# Mutating a nanobody against a PIN family toxin

The target is the PIN family toxin component of a toxin-antitoxin system from Acidobacteriota.

Target sequence: MAEPIKIVIDTNVLVAAFRSSRGAANRLLMDIDDPQFEVAVSIPLLFEYEEVLKRPEMCEFISHKEVDTAIEDIRSIARKYEIFFLWRILASDPDDAFILELAVRSKAEYIITYNPKDFASAASFDIKLISPRDFLDLIKQK

Starting nanobody, numbered sequentially rather than by an antibody scheme: QVQLVESGGGLVQVGGSLRLSCVVSGSVLSFYIIGWYRQAPGKRREMVADIDFRGDAAYAGSVKGRFTISRDNAKKTSYLQMNNVKPEDTGVYYCRLDKSSDYWGQGTQVTVSS

This is the structural model for those sequences.
Amino acid sequence: MAEPIKIVIDTNVLVAAFRSSRGAANRLLMDIDDPQFEVAVSIPLLFEYEEVLKRPEMCEFISHKEVDTAIEDIRSIARKYEIFFLWRILASDPDDAFILELAVRSKAEYIITYNPKDFASAASFDIKLISPRDFLDLIKQK
Amino acid sequence: QVQLVESGGGLVQVGGSLRLSCVVSGSVLSFYIIGWYRQAPGKRREMVADIDFRGDAAYAGSVKGRFTISRDNAKKTSYLQMNNVKPEDTGVYYCRLDKSSDYWGQGTQVTVSS
């Protein structure tokens, strides 16, 4: 019985999921409840998801009501962790620090992101950075 | 726990119209592609149409311009409007959730008669 792969999903992946109807980020979102992996979230991350997805430039891709649905769906299946913002010194951008802290606290194996440079210090914690496409390819091999 | 139930099949005359429905029930999230497939006797199951949660649809060439897929997210229901039906449209029509774990309905029979 294999343990699920623990992951944290960076906000830019959700943005891509709604900007493209058939891409890898979209596929990951459709399979977000797949038992092969386990999504970790925190309250700050859920707030960032909501804030970014509700920006005016997103309105042509997803309505505010659909964003509310997406956030509730993610919240219902994800494992929730508390973040105390103690990891500011490990990231150059405070907005990325809480994602890295979440990944460390959840013992995530991967941060799924399109901007791996945002998480350069992840390697110090044995956390891998991976695109949605590469992650989907990885779980197919298992 | 996830179930798909098709309805609306039956006998229809060539050139006529029929509307199929697929209701998704159980523990299912909101973000899925729902599709319609069909199988004639002795043939393999083939894709007819699918539609994502935003309403972006794709169609098999053989049904383009004649069939329209739609969905009502609040009711977790997909519709396949079949117009100008032909004898080759005869078969069992199945709905499917496009997830890593395949979910299929039981099928509904459509028979096109002259």

All structures and mutation effects here come from computational prediction, not measurement.

1. The first candidate changes L to R at position 29 in CDR1 and R to H at position 54 in CDR2, and predicted binding is far weaker. In the starting design, binder L29 lies against target D33, D73 and I77, while binder R54 rests on target F18 and hydrogen-bonds to its backbone. The mutant cannot be placed reliably, so neither mutation can be singled out. The starting design remains the current lead.

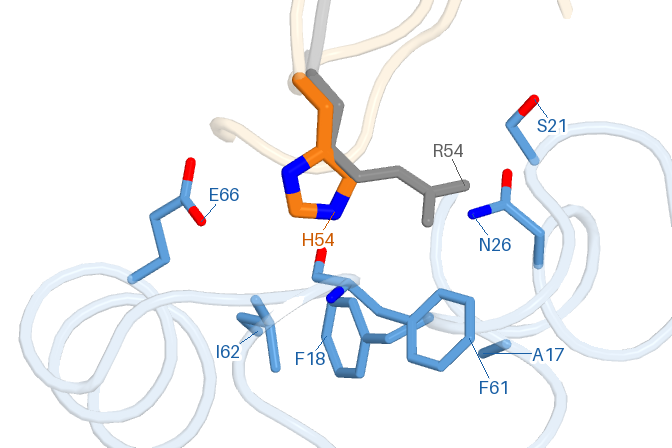
R to H at position 54 near target F18, S21 and F61, with the old side chain gray, the new one orange and target residues blue. Throughout, dashed lines are the polar contacts of just the one model drawn; a bond that most other predictions lack is treated as absent in the text.

2. Mutating R to G at position 54 and D to E at position 98 in CDR3 strengthens predicted binding. Glycine gives up the hydrogen bond and only grazes target F18 and F61, while the longer glutamate keeps the salt bridge to target R27. Binder F31 also trades target F18 for I32 and I74. Removing a bulky arginine may let the loops settle better, but either mutation could be responsible. Both carry forward in the current lead.

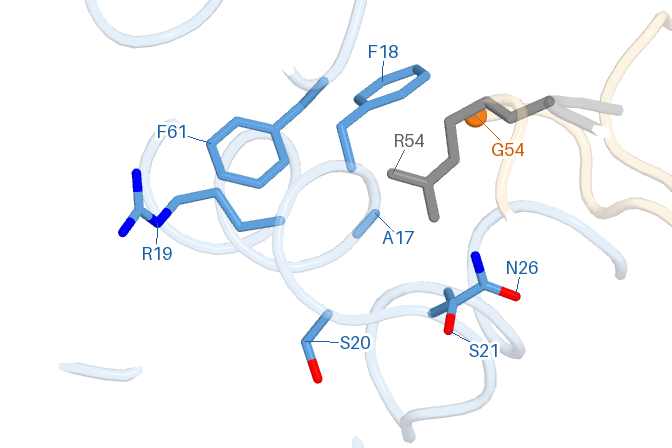
R to G at position 54, beside target F18, S21 and F61.

3. With F to I at position 31 in CDR1, predicted binding is much weaker. The phenylalanine sits in a largely hydrophobic patch formed by target L29, I32, A70, D73 and I74, and the isoleucine version has no dependable placement. Hydrophobicity alone seems insufficient: a smaller, branched side chain probably cannot fill the space of the ring.

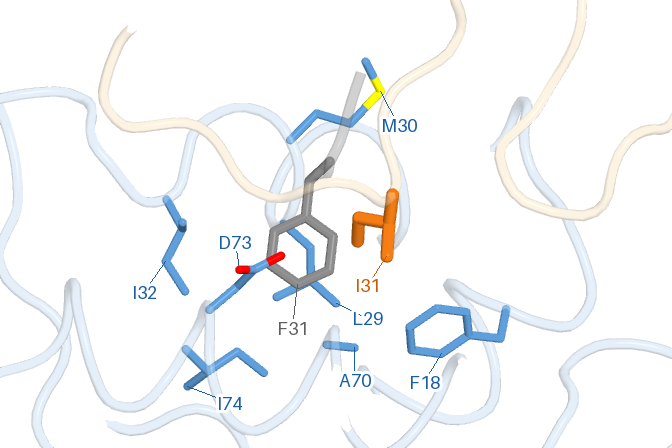
F to I at position 31, among target L29, I32, A70 and I74.

4. This candidate combines G to S at position 54 with S to R at position 101 in CDR3, and is predicted to bind far more weakly. Serine 54 only brushes target F18, F61 and E66, and position 101 makes no persistent contact before or after. The contacts do not explain the loss.

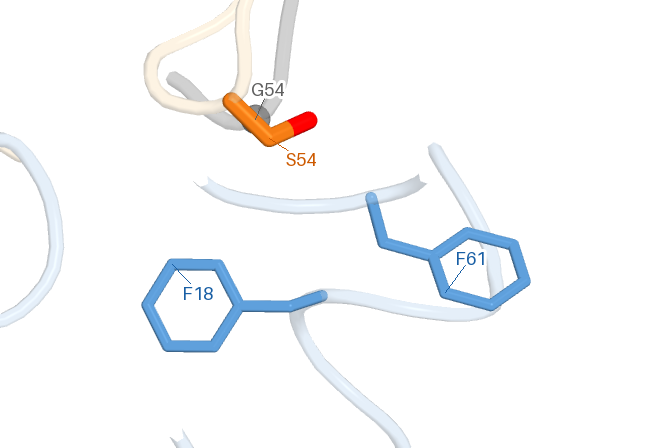
G to S at position 54, with target F18 and F61.

5. Changing Y to F at position 32 in CDR1 and D to S at position 52 in CDR2 weakens predicted binding. Either ring at 32 merely skims target M30. Serine 52, however, loses the aspartate's hydrogen bond to target N26, and binder F53 moves from target N26, L29 and M30 toward E66 and T69. That rearrangement is a plausible cause, although the mutations are not tested separately.

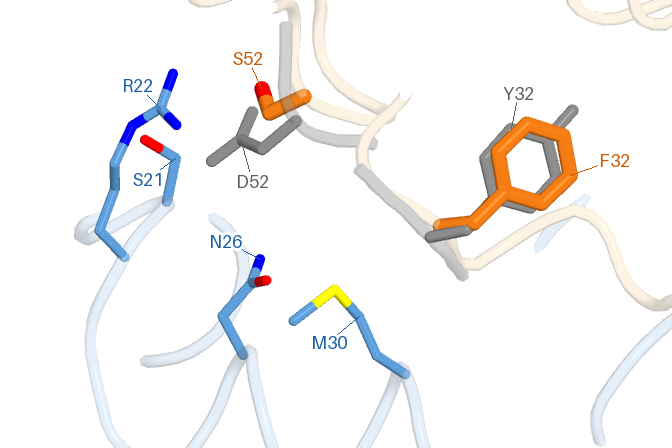
D to S at position 52 and Y to F at position 32, near target R22, N26 and M30.

6. For S to L at position 30 in CDR1 with F to P at position 53 in CDR2, predicted binding is far weaker. Leucine reaches target F18 but loses the serine's side-chain and backbone hydrogen bonds to target D73. Proline keeps none of the ring's packing against target F18, N26, L29 and M30, and the nanobody shifts. Losing that aromatic surface is probably costly, though leucine may contribute.

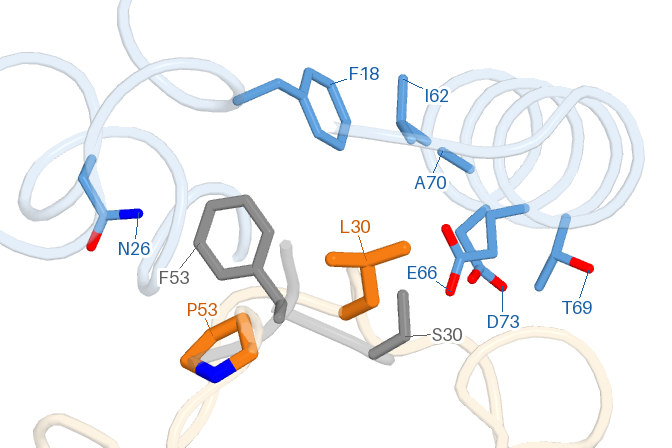
F to P at position 53 and S to L at position 30, with target F18, N26 and D73.

7. Mutating S to Q at position 30 makes predicted binding much weaker. Glutamine can form hydrogen bonds, but may be too long to reproduce the serine's bond to target D73. With no trustworthy model of this complex, that remains a guess.

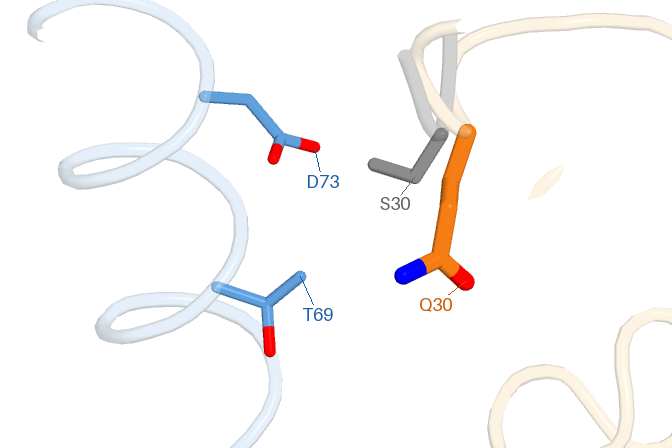
S to Q at position 30, beside target T69 and D73.

8. Mutating S to M at position 30 makes predicted binding stronger. The backbone hydrogen bond to target D73 survives, and the side chain exchanges its polar bond for packing against target F18, T69 and A70. Binder F53 gains target A17, and framework N73 hydrogen-bonds to target E66. Since the similarly sized glutamine fares poorly, nonpolar character probably matters more than reach alone. This candidate becomes the current lead.

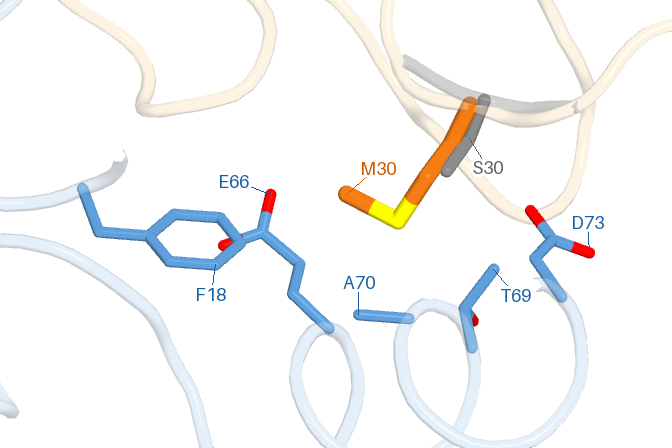
S to M at position 30, among target F18, T69, A70 and D73.

9. With K to T at position 99 in CDR3, predicted binding weakens sharply. The lysine forms a salt bridge with target D33 and uses its backbone to hydrogen-bond to target R27. Short, neutral threonine makes only glancing contact with target M30, D31 and D33. The nanobody moves, and binder M30 loses its backbone bond to target D73. This acidic stretch appears to need a long, positive partner.

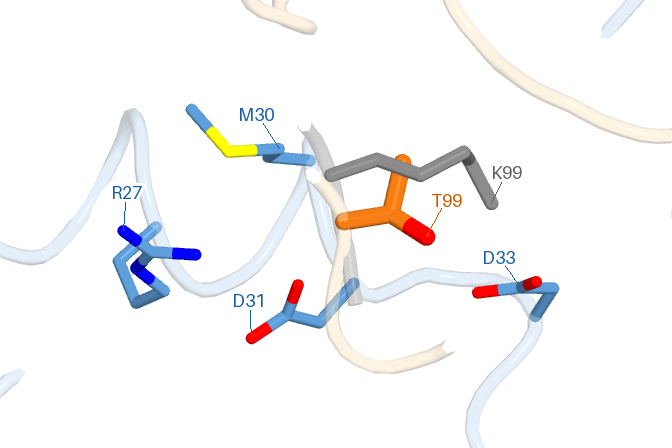
K to T at position 99, near target R27, M30, D31 and D33.

10. Pairing L to N at position 29 with K to T at position 99 gives weaker predicted binding than the current lead. Asparagine stays against target D73 and I77 but no longer packs against D33, and threonine again forfeits the salt bridge. Given candidate 9, the missing lysine is the likelier cause.

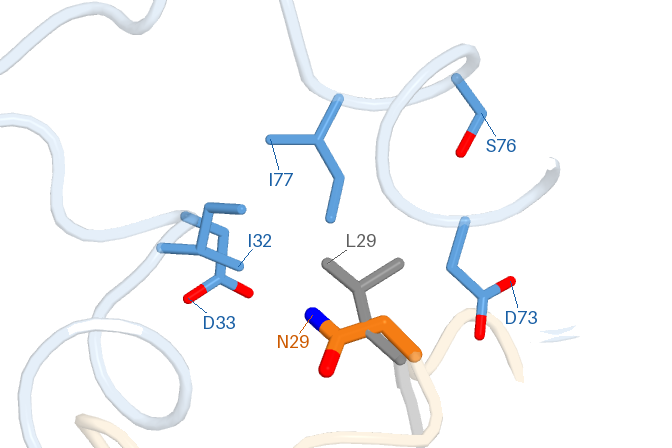
L to N at position 29, beside target D33, D73 and I77.

11. When L to N at position 29 comes with A to D at position 58 in CDR2, predicted binding is essentially unchanged. Asparagine hydrogen-bonds to target D33 while still touching D73 and I77, and aspartate gains a salt bridge to target R22. These polar contacts may only repay the cost of displacing water. Neither mutation is kept.

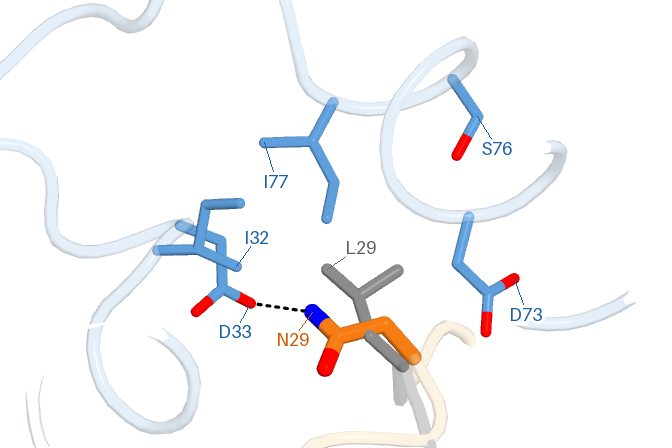
L to N at position 29, with target I32, D33, D73 and I77.

12. Changing I to R at position 33 in CDR1 leaves predicted binding about the same. Arginine preserves the contact with target M30 and adds packing against target R22, but brings positive charge near both R22 and R27. Binder D56 also loses its backbone hydrogen bond to target R22. Gains and losses plausibly cancel, and the current lead stands.

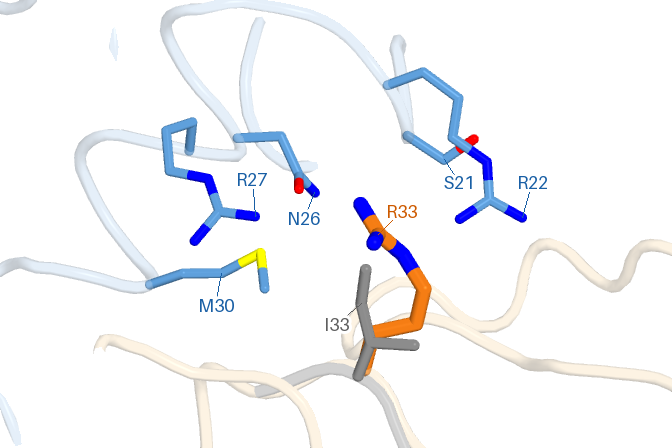
I to R at position 33, near target R22, R27 and M30.

13. A candidate with D to S at position 56 in CDR2 and K to T at position 99 is predicted to bind far more weakly. Serine loses the hydrogen bonds to target S21 and R22, threonine rests on target M30 without a salt bridge, and the nanobody shifts. The lysine mutation causes a large drop by itself, so the share of position 56 is unclear.

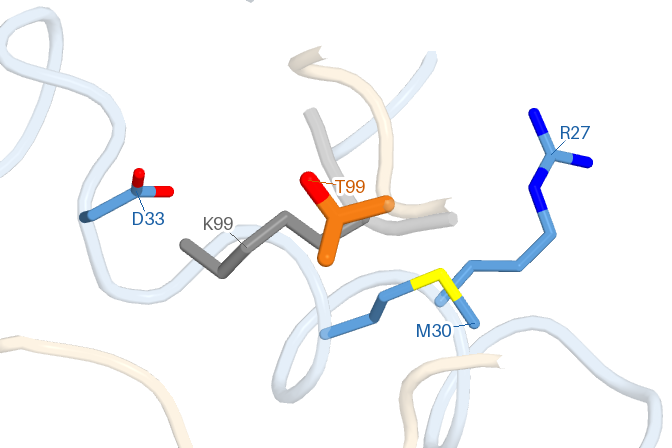
K to T at position 99, beside target R27, M30 and D33.

14. With D to R at position 52 and G to E at position 54, predicted binding is stronger. Position 52 gives up its hydrogen bond to target N26 and lies against target R22 despite their like charges, while glutamate hydrogen-bonds to target S21. The nanobody reseats: binder L29 enters the patch of target L29, I32, A70 and I74, and binder F31 now covers target A17, F18, N26, L29 and M30. Binder L29 moves similarly in candidates 6, 9 and 13, so that movement alone cannot explain the gain. Perhaps it pays only when the surrounding contacts hold. Both mutations enter the current lead, their separate effects unknown.

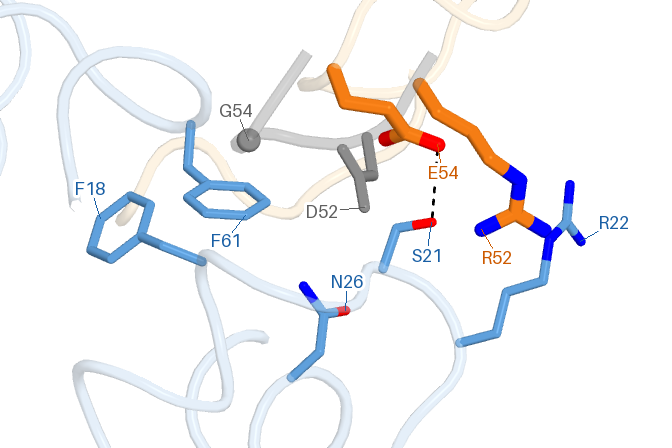
D to R at position 52 and G to E at position 54, near target S21, R22 and N26.

15. Mutating L to T at position 29 and F to Y at position 31 greatly weakens predicted binding. Threonine sits outside the hydrophobic patch, against target D73 and I77. Tyrosine occupies the patch instead, contacting target L29, A70 and I74 and hydrogen-bonding to the A70 backbone. As the nanobody moves, binder S27 loses its bond to target S76. The more polar pair probably undoes the CDR1 packing, and neither mutation is kept.

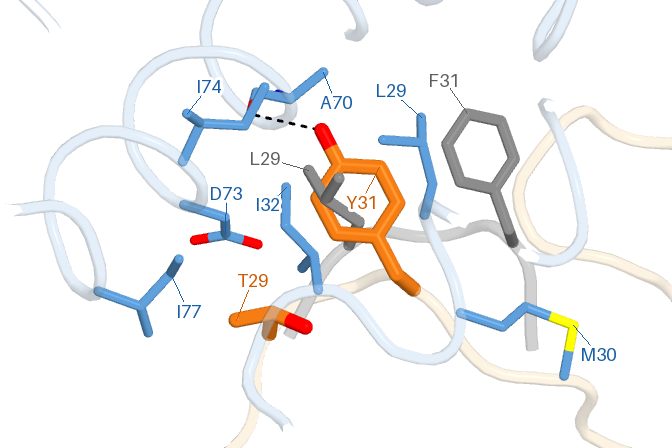
F to Y at position 31 and L to T at position 29, among target L29, A70, D73, I74 and I77.

The best design overall is candidate 14, with far stronger predicted binding than the start and a confidently modelled interface. It carries S to M at position 30, D to R at position 52, R to E at position 54 (by way of glycine) and D to E at position 98.

Final sequence: QVQLVESGGGLVQVGGSLRLSCVVSGSVLMFYIIGWYRQAPGKRREMVADIRFEGDAAYAGSVKGRFTISRDNAKKTSYLQMNNVKPEDTGVYYCRLEKSSDYWGQGTQVTVSS

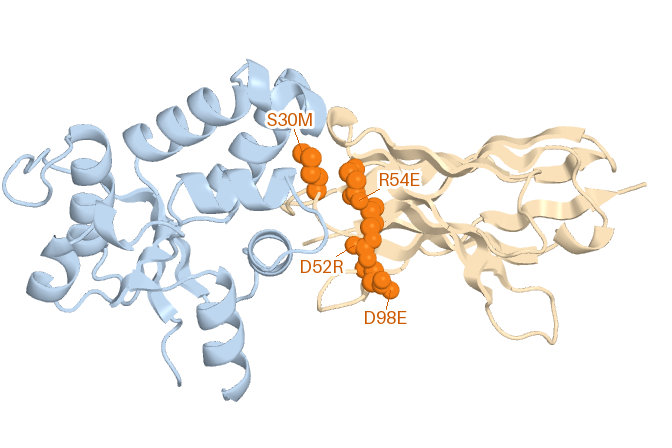
The whole final complex, with the target pale blue, the binder pale orange and side chains that differ from the start as orange spheres.

Against this target, the predictions favor a hydrophobic CDR1 laid across the helices: leucine at 29, methionine at 30 and phenylalanine at 31, with binder F53 helping to cover target F18. Around that core they favor complementary polar groups. The best supported is lysine at 99, which pairs with target D31 and D33. In the final model, binder E54 and D56 engage target S21 and R22, and binder S27 and S100 hydrogen-bond to target S76 and D31, respectively. Framework N73, A74 and K76 line the target helix from K65 to D73. Binder R52 is supported only together with E54.

The predictions argue against isoleucine at 31, glutamine at 30 and threonine at 99. On the less direct evidence of paired mutations, they also disfavor proline at 53 and making 29 and 31 more polar together. Extra charged contacts near target R22, from position 33 or 58, bring no evident gain in predicted binding.